# An antibody Fv against the acidic face of RraB

The surface that this antibody Fv covers on RraB, a ribonuclease E inhibitor from Bacillales, spans several strands, their adjoining loops and parts of the flanking helices. It is rich in acidic side chains, interspersed with aromatic ones. All structures and binding effects described here come from computation, and none has been measured.

Target sequence: MSETIEELRQRESLDLETINALKKEGSNFEKEHYLEHYFFLKTESSIEEIARRLNDMGYDLYEPNLVEEDQQELFMFKVAKKCFIEPDMIFETTKYLTELAIQFGGSASCYDGWETQVIK

Starting Fv: VH: QVQLVQSGAEVRKPGASVTVSCKTSGYDIGFGELVWVRQAPGQGLEWMGVIRVKSGRKYFAQKFKGRVTLTRDTSTSTVFMELSSLRSDDTAIYYCARDLGGGGGAPIDPDDDFWGQGTLVTVSS VL: DIVMTQSPLSLPVTPGEAASISCRSSQSYRSEFFIKPIDWYLQKPGQSPQLLIYLVSNRFTGVPHRFSGSGSGTEFTLKISRVEAEDVGVYYCMQSTRNPTFGQGTKVEIK

Predicted structure:
């Protein structure tokens, strides 16, 4: 399964907003940034499937947090990796993570975007 | 520099609600998570909940389920924590904080605020 | 909920002595491959808490090298190799798996 055209446009728009906010704050794009990505998943098996694949790609995997959202228990699962911030590379990264969210989490919304610290 | 400035002290009666604001400056999008922690007089720290500022996604400690509301206004870079159905044991200093678990990556400026100054909420009849 | 139990709760020290604070979690964490979200904070008298150690053993920016963190399984430790007068205050460990929780605090004071 893949994301819809509307989901793709929204994802890339949010990626650009984050990139532009970092530029506005004077982040040094010649340096690698530690990008932290967030998943919200219903089952431990979804975490295991995503974790296995991302571990092979060199991501740091954070211990999942059991949380409650709208009276439902979810696991918040953070993964992170250093990379250079370039829009096309970010789009490819967030596309892949969204595909994992669809495949193993059941919807694109299981991937909740990324964030990083400003590097001056 | 990043700053977290909270609203002033509040006094409430049992059964009322209170809202504490946390205004951030120096980075107005992508703060990641803003966490709320409280400390009753002479007691330790107690985690209440968190909001992912960009998405508005939030989650709460079980103890506060149904009583805490977190909202954000990205145009003013402000997060609001509302605690309802107040009891006398809700008397505490309430803090907003960012990145409680720390993060990997490049060094963070040590002059940046990671905790607000605290807001005393007194609940008395 | 995971209960974080600190020991000791009160720790009077002479300046220049080493200090050690332990923190025990009521449950083991899922896997050694996951980075464990165990942090240490210091709250100096009259101040907001400040982060010292994150993810078990990483010193936060600007934290003196006399502070170190370690641990695995259910047992975590903060060490101060030579206590200075500015180190007085209450030290808290925190975990953020499942429902995040703090330890009870350890009050460090000069005797």
């Amino acid at each position: 399964m893949s994301e819809t055209i509307e989901e793709l446009r929204q994802r890339e728009s949010l990626d650009l907003e984050t990139i532009n906010a970092l530029k506005k704050e004077g982040s040094n794009f010649e340096k690698e940034h530690y990008l932290e990505h967030y998943f919200f998943l219903k089952t431990e098996s979804s975490i295991e499937e995503i974790a296995r694949r991302l571990n092979d790609m060199g991501y740091d995997l954070y211990e999942p947090n059991l949380v409650e959202e709208d009276q439902q228990e979810l696991f918040m699962f953070k993964v992170a990796k250093k990379c250079f911030i370039e829009p096309d590379m970010i789009f490819e990264t967030t596309k892949y993570l969204t595909e994992l969210a669809i495949q193993f989490g059941g919807s694109a919304s299981c991937y909740d975007g990324w964030e990083t610290q400003v590097i001056k | 520099q990043v700053q977290l400035v909270q609203s002033g002290a509040e006094v409430r009666k049992p059964g009322a609600s209170v809202t504490v604001s946390c205004k951030t400056s120096g980075y107005d999008i992508g703060f990641g998570e803003l966490v709320w922690v409280r400390q009753a007089p002479g007691q330790g720290l107690e985690w209440m909940g968190v909001i992912r500022v960009k998405s508005g996604r939030k989650y709460f400690a079980q103890k506060f389920k149904g009583r805490v509301t977190l909202t954000r206004d990205t145009s003013t870079s402000t997060v609001f924590m509302e605690l309802s159905s107040l009891r006398s044991d809700d008397t505490a200093i309430y803090y907003c904080a960012r990145d409680l678990g720390g993060g990997g990556g490049a060094p963070i400026d040590p002059d940046d605020d990671f905790w607000g100054q605290g807001t005393l909420v007194t609940v008395s009849s | 909920d995971i209960v974080m139990t600190q020991s000791p709760l009160s720790l009077p020290v002479t300046p220049g002595e080493a200090a050690s604070i332990s923190c025990r979690s009521s449950q083991s964490y899922r896997s050694e491959f996951f980075i464990k979200p165990i942090d240490w904070y210091l709250q100096k008298p009259g101040q907001s808490p400040q982060l010292l150690i994150y993810l078990v053993s990483n010193r936060f920016t600007g934290v003196p090298h006399r502070f170190s963190g370690s641990g695995s399984g259910t047992e975590f430790t903060l060490k101060i190799s030579r206590v200075e007068a500015e180190d007085v205050g209450v030290y808290y460990c925190m975990q953020s798996t499942r429902n995040p929780t703090f330890g009870q605090g350890t009050k460090v004071e000069i005797k």

Numbering runs sequentially along each chain. Initially, heavy CDR2 faces target Phe40, Asp112 and Glu115, while light CDR1 lies along target Asp60 to Pro64. Each mutant is built on and compared with the incumbent, the best design so far.

## The acidic face and its flanking loops

Heavy G102P + light Y29F + light T97L is predicted to be deleterious. In the incumbent, light Tyr29 and Thr97 rest against target Glu63, and heavy Gly102 grazes target Lys78. The mutant cannot be placed reliably on the target, so contacts do not explain the decline.

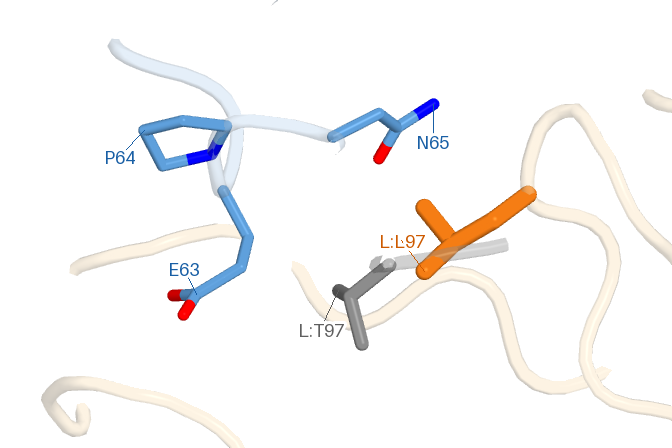
Light T97L near target Glu63, Pro64 and Asn65, overlaid on the incumbent's pose, with the old side chain gray, the new one orange and the target blue. In every panel, a dashed line is a polar contact in that particular model; the text counts only contacts that most of the models share.

Heavy D28E + heavy I108S + light Y29H is predicted to be neutral. The longer heavy Glu28 forms a salt bridge with target Lys24 and a backbone hydrogen bond to Glu25, but its charge remains close to that of Glu25. Heavy Ser108 gives up most of the packing on target Gln117, while light His29 still meets Glu63. Gains and losses may cancel.

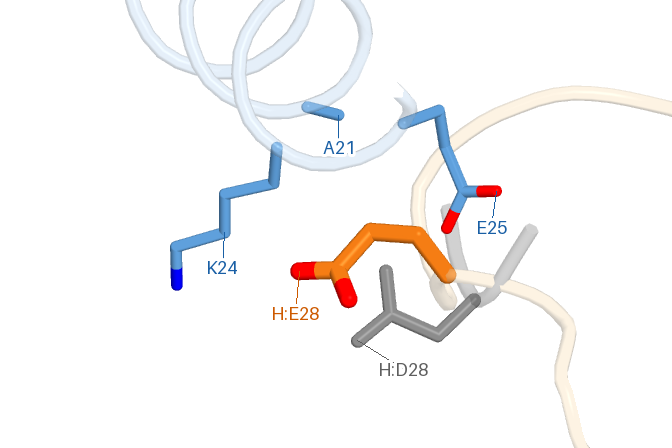
Heavy D28E beside target Ala21, Lys24 and Glu25.

No appreciable change is predicted for heavy G30P + heavy G32Q + light R98N. Heavy position 30 stays clear of the target, and position 32 loses its backbone hydrogen bond to target Glu115. Light Asn98 exchanges the arginine's marginal contacts for packing on target Met76.

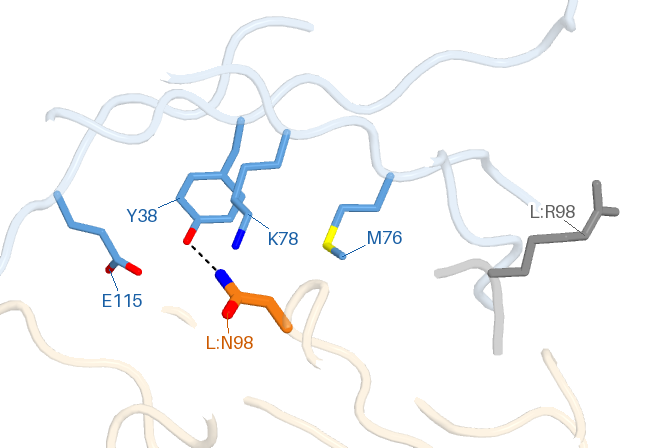
Light R98N with target Tyr38, Met76, Lys78 and Glu115, the old binder overlaid on the new pose.

Heavy G32N + heavy R52N + light R98W also has a neutral prediction. Heavy Arg52 packs on target Tyr38 and Phe40 and forms salt bridges with Asp112 and Glu115, whereas asparagine offers only a hydrogen bond to Glu115. Heavy positions 32 and 55 lose their hydrogen bonds too. Light Trp98 gains packing on target Leu66, but the contacts leave it unclear why these losses cost so little.

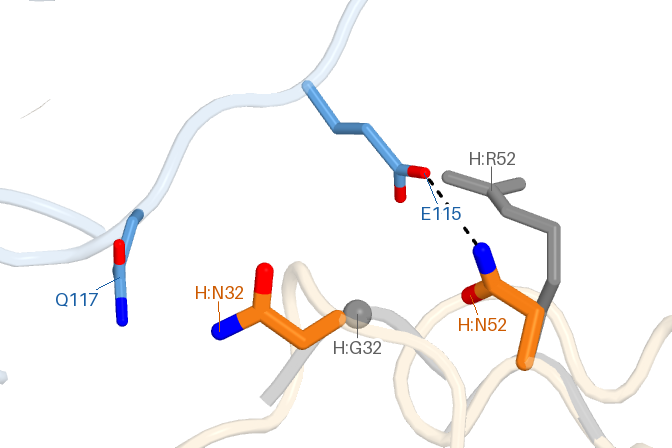
Heavy R52N + heavy G32N near target Glu115 and Gln117, the old binder overlaid on the new pose.

## Light CDR1 and the patch around target Tyr62

For heavy I108T + light F34Y, the predicted effect is neutral. Light Tyr34 keeps the phenylalanine's contacts with target Ala51, Leu61 through Pro64, and Phe77, suggesting that this patch has room for a hydroxyl. Heavy Thr108 lets go of target Gln117, and light CDR3 loses contacts as light CDR1 gains some.

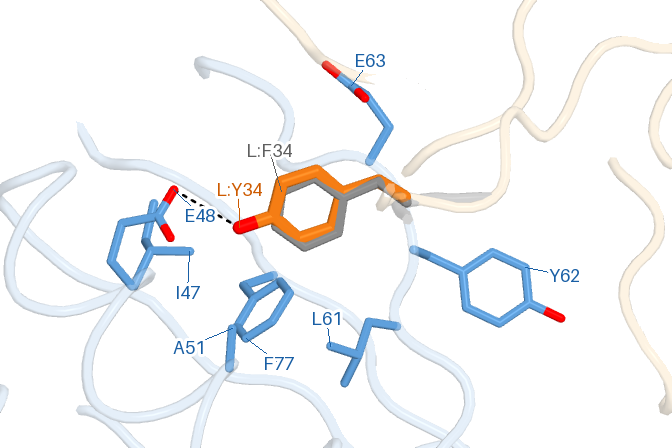
Light F34Y among target Ile47, Glu48, Ala51, Leu61, Tyr62, Glu63 and Phe77.

Heavy I108S + light F34Y + light P37Y is likewise predicted to make little difference. Heavy Ser108 replaces packing on target Gln117 with a hydrogen bond, and light Tyr34 keeps its seat except for target Ala51. Light Tyr37 reaches target Tyr62 and Lys78, where proline only brushed Glu63, yet the added contact brings no net gain.

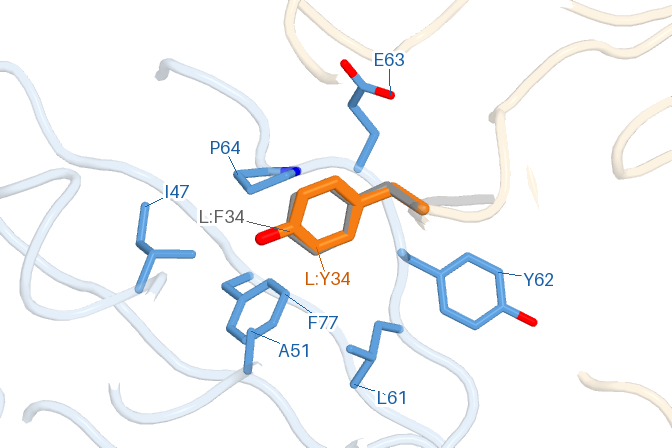
Light F34Y with target Ile47, Ala51, Leu61 to Pro64, and Phe77.

Heavy I29F + heavy D112F + light T97L is predicted to be strongly deleterious, and no dependable pose emerges. Of the original residues, only light Thr97 steadily touches the target, at Glu63. The two new phenylalanines might disturb the heavy loops themselves, but contacts cannot establish this.

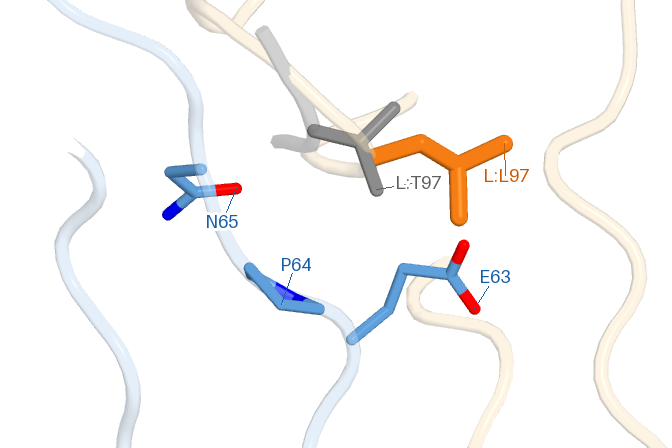
Light T97L near target Glu63, Pro64 and Asn65.

The prediction for heavy D99E + light S31G + light F34Y is neutral. Heavy position 99 and light position 31 lose only glancing contacts, with target Gln117 and Glu63 respectively. Light Tyr34 again reproduces the phenylalanine's packing.

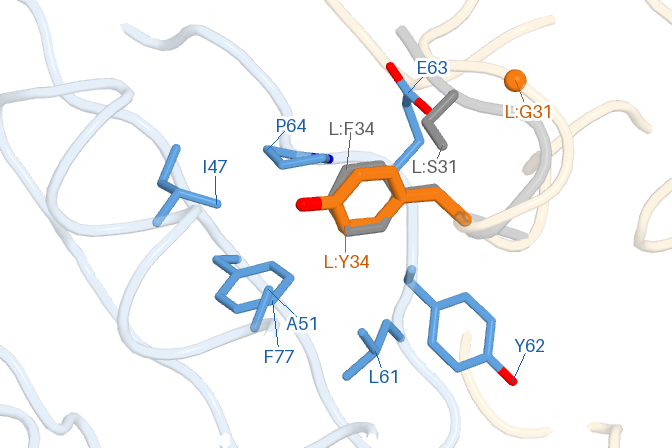
Light F34Y + light S31G with target Ile47, Ala51, Leu61 to Pro64, and Phe77.

Heavy G32D + heavy R57H + light F34Y is predicted to be deleterious, with an uncertain binding pose. Because light F34Y is tolerated in earlier mutants, suspicion falls on the heavy mutations. Histidine is shorter and less readily charged than Arg57, which forms salt bridges with target Glu69 and Asp112, and Asp32 adds negative charge where glycine bonded to target Glu115. Either could matter.

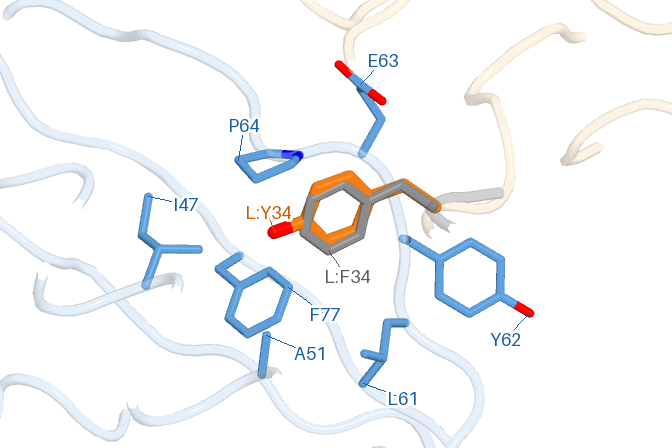
Light F34Y with target Ile47, Ala51, Leu61 to Pro64, and Phe77.

## The CDR3 loops and their neighbors

Heavy G104L + light F33L is predicted to be beneficial and becomes the incumbent. Light Leu33 packs against helix residue Asn55 of the target, whereas phenylalanine only skimmed Leu61. Heavy Leu104 lightly touches target Tyr34, Asp60 and Tyr62, shifting from the glycine's position by Tyr34 and Glu36. A better fit at this edge may outweigh a lost hydrogen bond between heavy Ser55 and target Asp112.

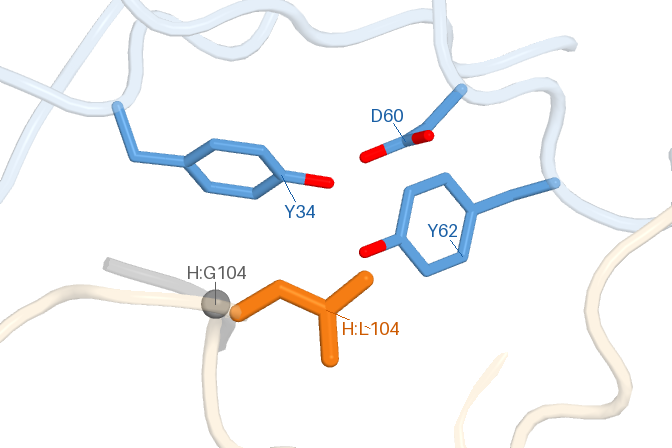
Heavy G104L near target Tyr34, Asp60 and Tyr62.

Against this incumbent, heavy F31I + heavy I108T is predicted to be neutral. Heavy Ile31 gives up the ring's packing on target Ala21 and Leu22, and Thr108 loses a faint contact with target Gln117. A new hydrogen bond from heavy Lys54 to the backbone of target Trp114 may compensate.

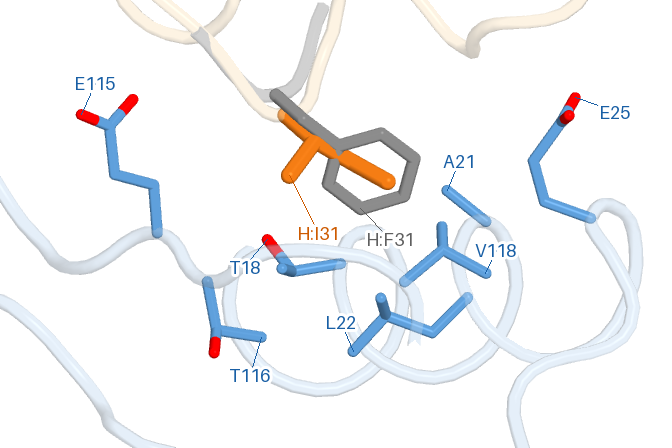
Heavy F31I with target Thr18, Ala21, Leu22, Glu25, Glu115, Thr116 and Val118.

A beneficial effect is predicted for heavy D28S + heavy G103S + light T97L, and all three are carried forward. Heavy Ser28 removes a negative charge beside target Glu25, and Ser103 hydrogen-bonds to target Glu36, which glycine scarcely reached. Both plausibly suit an acidic surface. Light Leu97 trades the threonine's hydrogen bond and packing with target Asn65 for packing on Glu63. Its presence here suggests that the earlier declines with T97L depend on context.

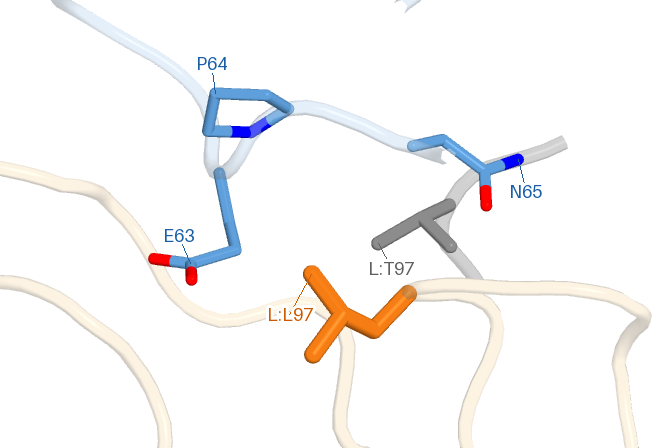
Light T97L near target Glu63, Pro64 and Asn65, the old binder overlaid on the new pose.

Light L55V + light N99G is predicted to be beneficial and replaces the incumbent. Light Val55 withdraws from a slight contact with target Tyr62. Light Gly99 makes a backbone hydrogen bond to target Asn65, which asparagine merely grazed, perhaps because glycine lets the loop approach more closely. Heavy Arg52 also gains packing on target Phe40, and both it and heavy Ser55 recover hydrogen bonds to target Asp112.

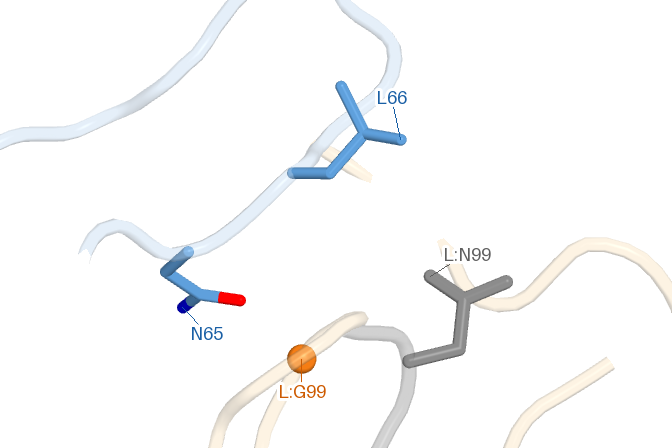
Light N99G beside target Asn65 and Leu66.

Heavy F31I + heavy G102P + heavy D111E is predicted to be beneficial, making it the incumbent. None of the new side chains holds the target firmly. As heavy position 31 vacates target Thr18, Ala21 and Leu22, heavy Tyr27 gains packing on Ala21, Leu22 and Glu25, so the gain may come from loop rearrangement. F31I and G102P each appear earlier in mutants that bring no gain, and neither can be credited alone.

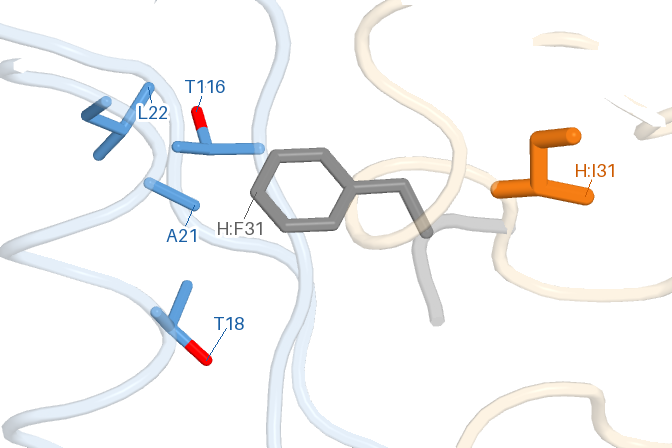
Heavy F31I with target Thr18, Ala21, Leu22 and Thr116.

For light Y29F + light K36P, the prediction is strongly deleterious. Light Phe29 still packs on target Glu63, but Pro36 forfeits the lysine's salt bridge to it and may distort light CDR1. Heavy Tyr27 also loses its hold on target Thr116 and Gln117, and new contacts from heavy Ser103 do not make up the deficit. The missing salt bridge is a likely cause, although Y29F belongs to an earlier deleterious mutant as well.

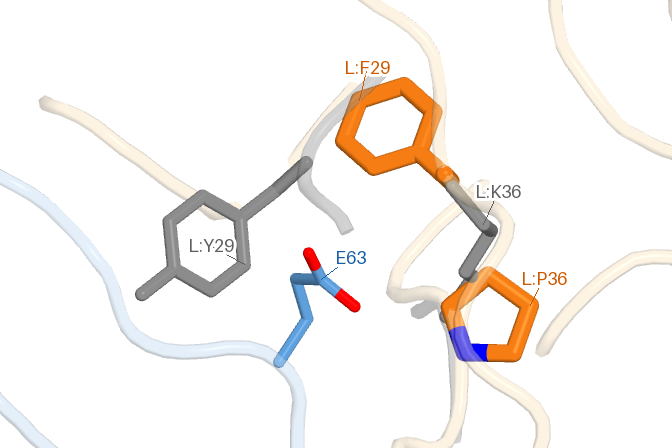
Light Y29F + light K36P beside target Glu63, the old binder overlaid on the new pose.

## The assembled interface

The best design carries heavy D28S + F31I + G102P + G103S + G104L + D111E and light F33L + L55V + T97L + N99G. It is predicted to be far better than the starting Fv, with a confidently modelled interface.

Final Fv: VH: QVQLVQSGAEVRKPGASVTVSCKTSGYSIGIGELVWVRQAPGQGLEWMGVIRVKSGRKYFAQKFKGRVTLTRDTSTSTVFMELSSLRSDDTAIYYCARDLGPSLGAPIDPEDDFWGQGTLVTVSS VL: DIVMTQSPLSLPVTPGEAASISCRSSQSYRSELFIKPIDWYLQKPGQSPQLLIYVVSNRFTGVPHRFSGSGSGTEFTLKISRVEAEDVGVYYCMQSLRGPTFGQGTKVEIK

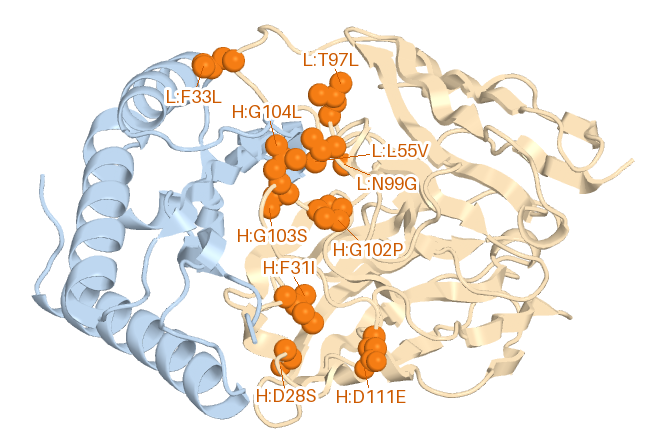
The whole final complex, with the target pale blue, the binder pale orange and side chains that differ from the start as orange spheres.

The predictions favor basic side chains opposite the target's acids: heavy Arg57 at Glu69 and Asp112, heavy Lys65 at Glu68, light Lys36 at Glu63 and light Arg98 at Glu73. Heavy Arg52 pairs with target Asp112 and Glu115, although both it and light Arg98 can be replaced in neutral mutants. Small, uncharged polar residues appear to suit heavy positions 28 and 103, beside target Glu25 and Glu36.

The modelled packing centers on aromatic rings at light position 34, against target Leu61 to Pro64 and Phe77, and heavy position 27, against target Ala21 and Leu22. Leucines fit light positions 33 and 97 and heavy position 104. Backbone hydrogen bonds from light Ile35, Leu97, Arg98 and Gly99 secure the target stretch from Leu61 to Leu66.

The predictions argue against removing the charges at heavy 57 or light 36, placing an acid at heavy 32, or introducing phenylalanine at heavy 29, heavy 112 or light 29. Each caution rests on combined mutations, so the individual contributions remain uncertain.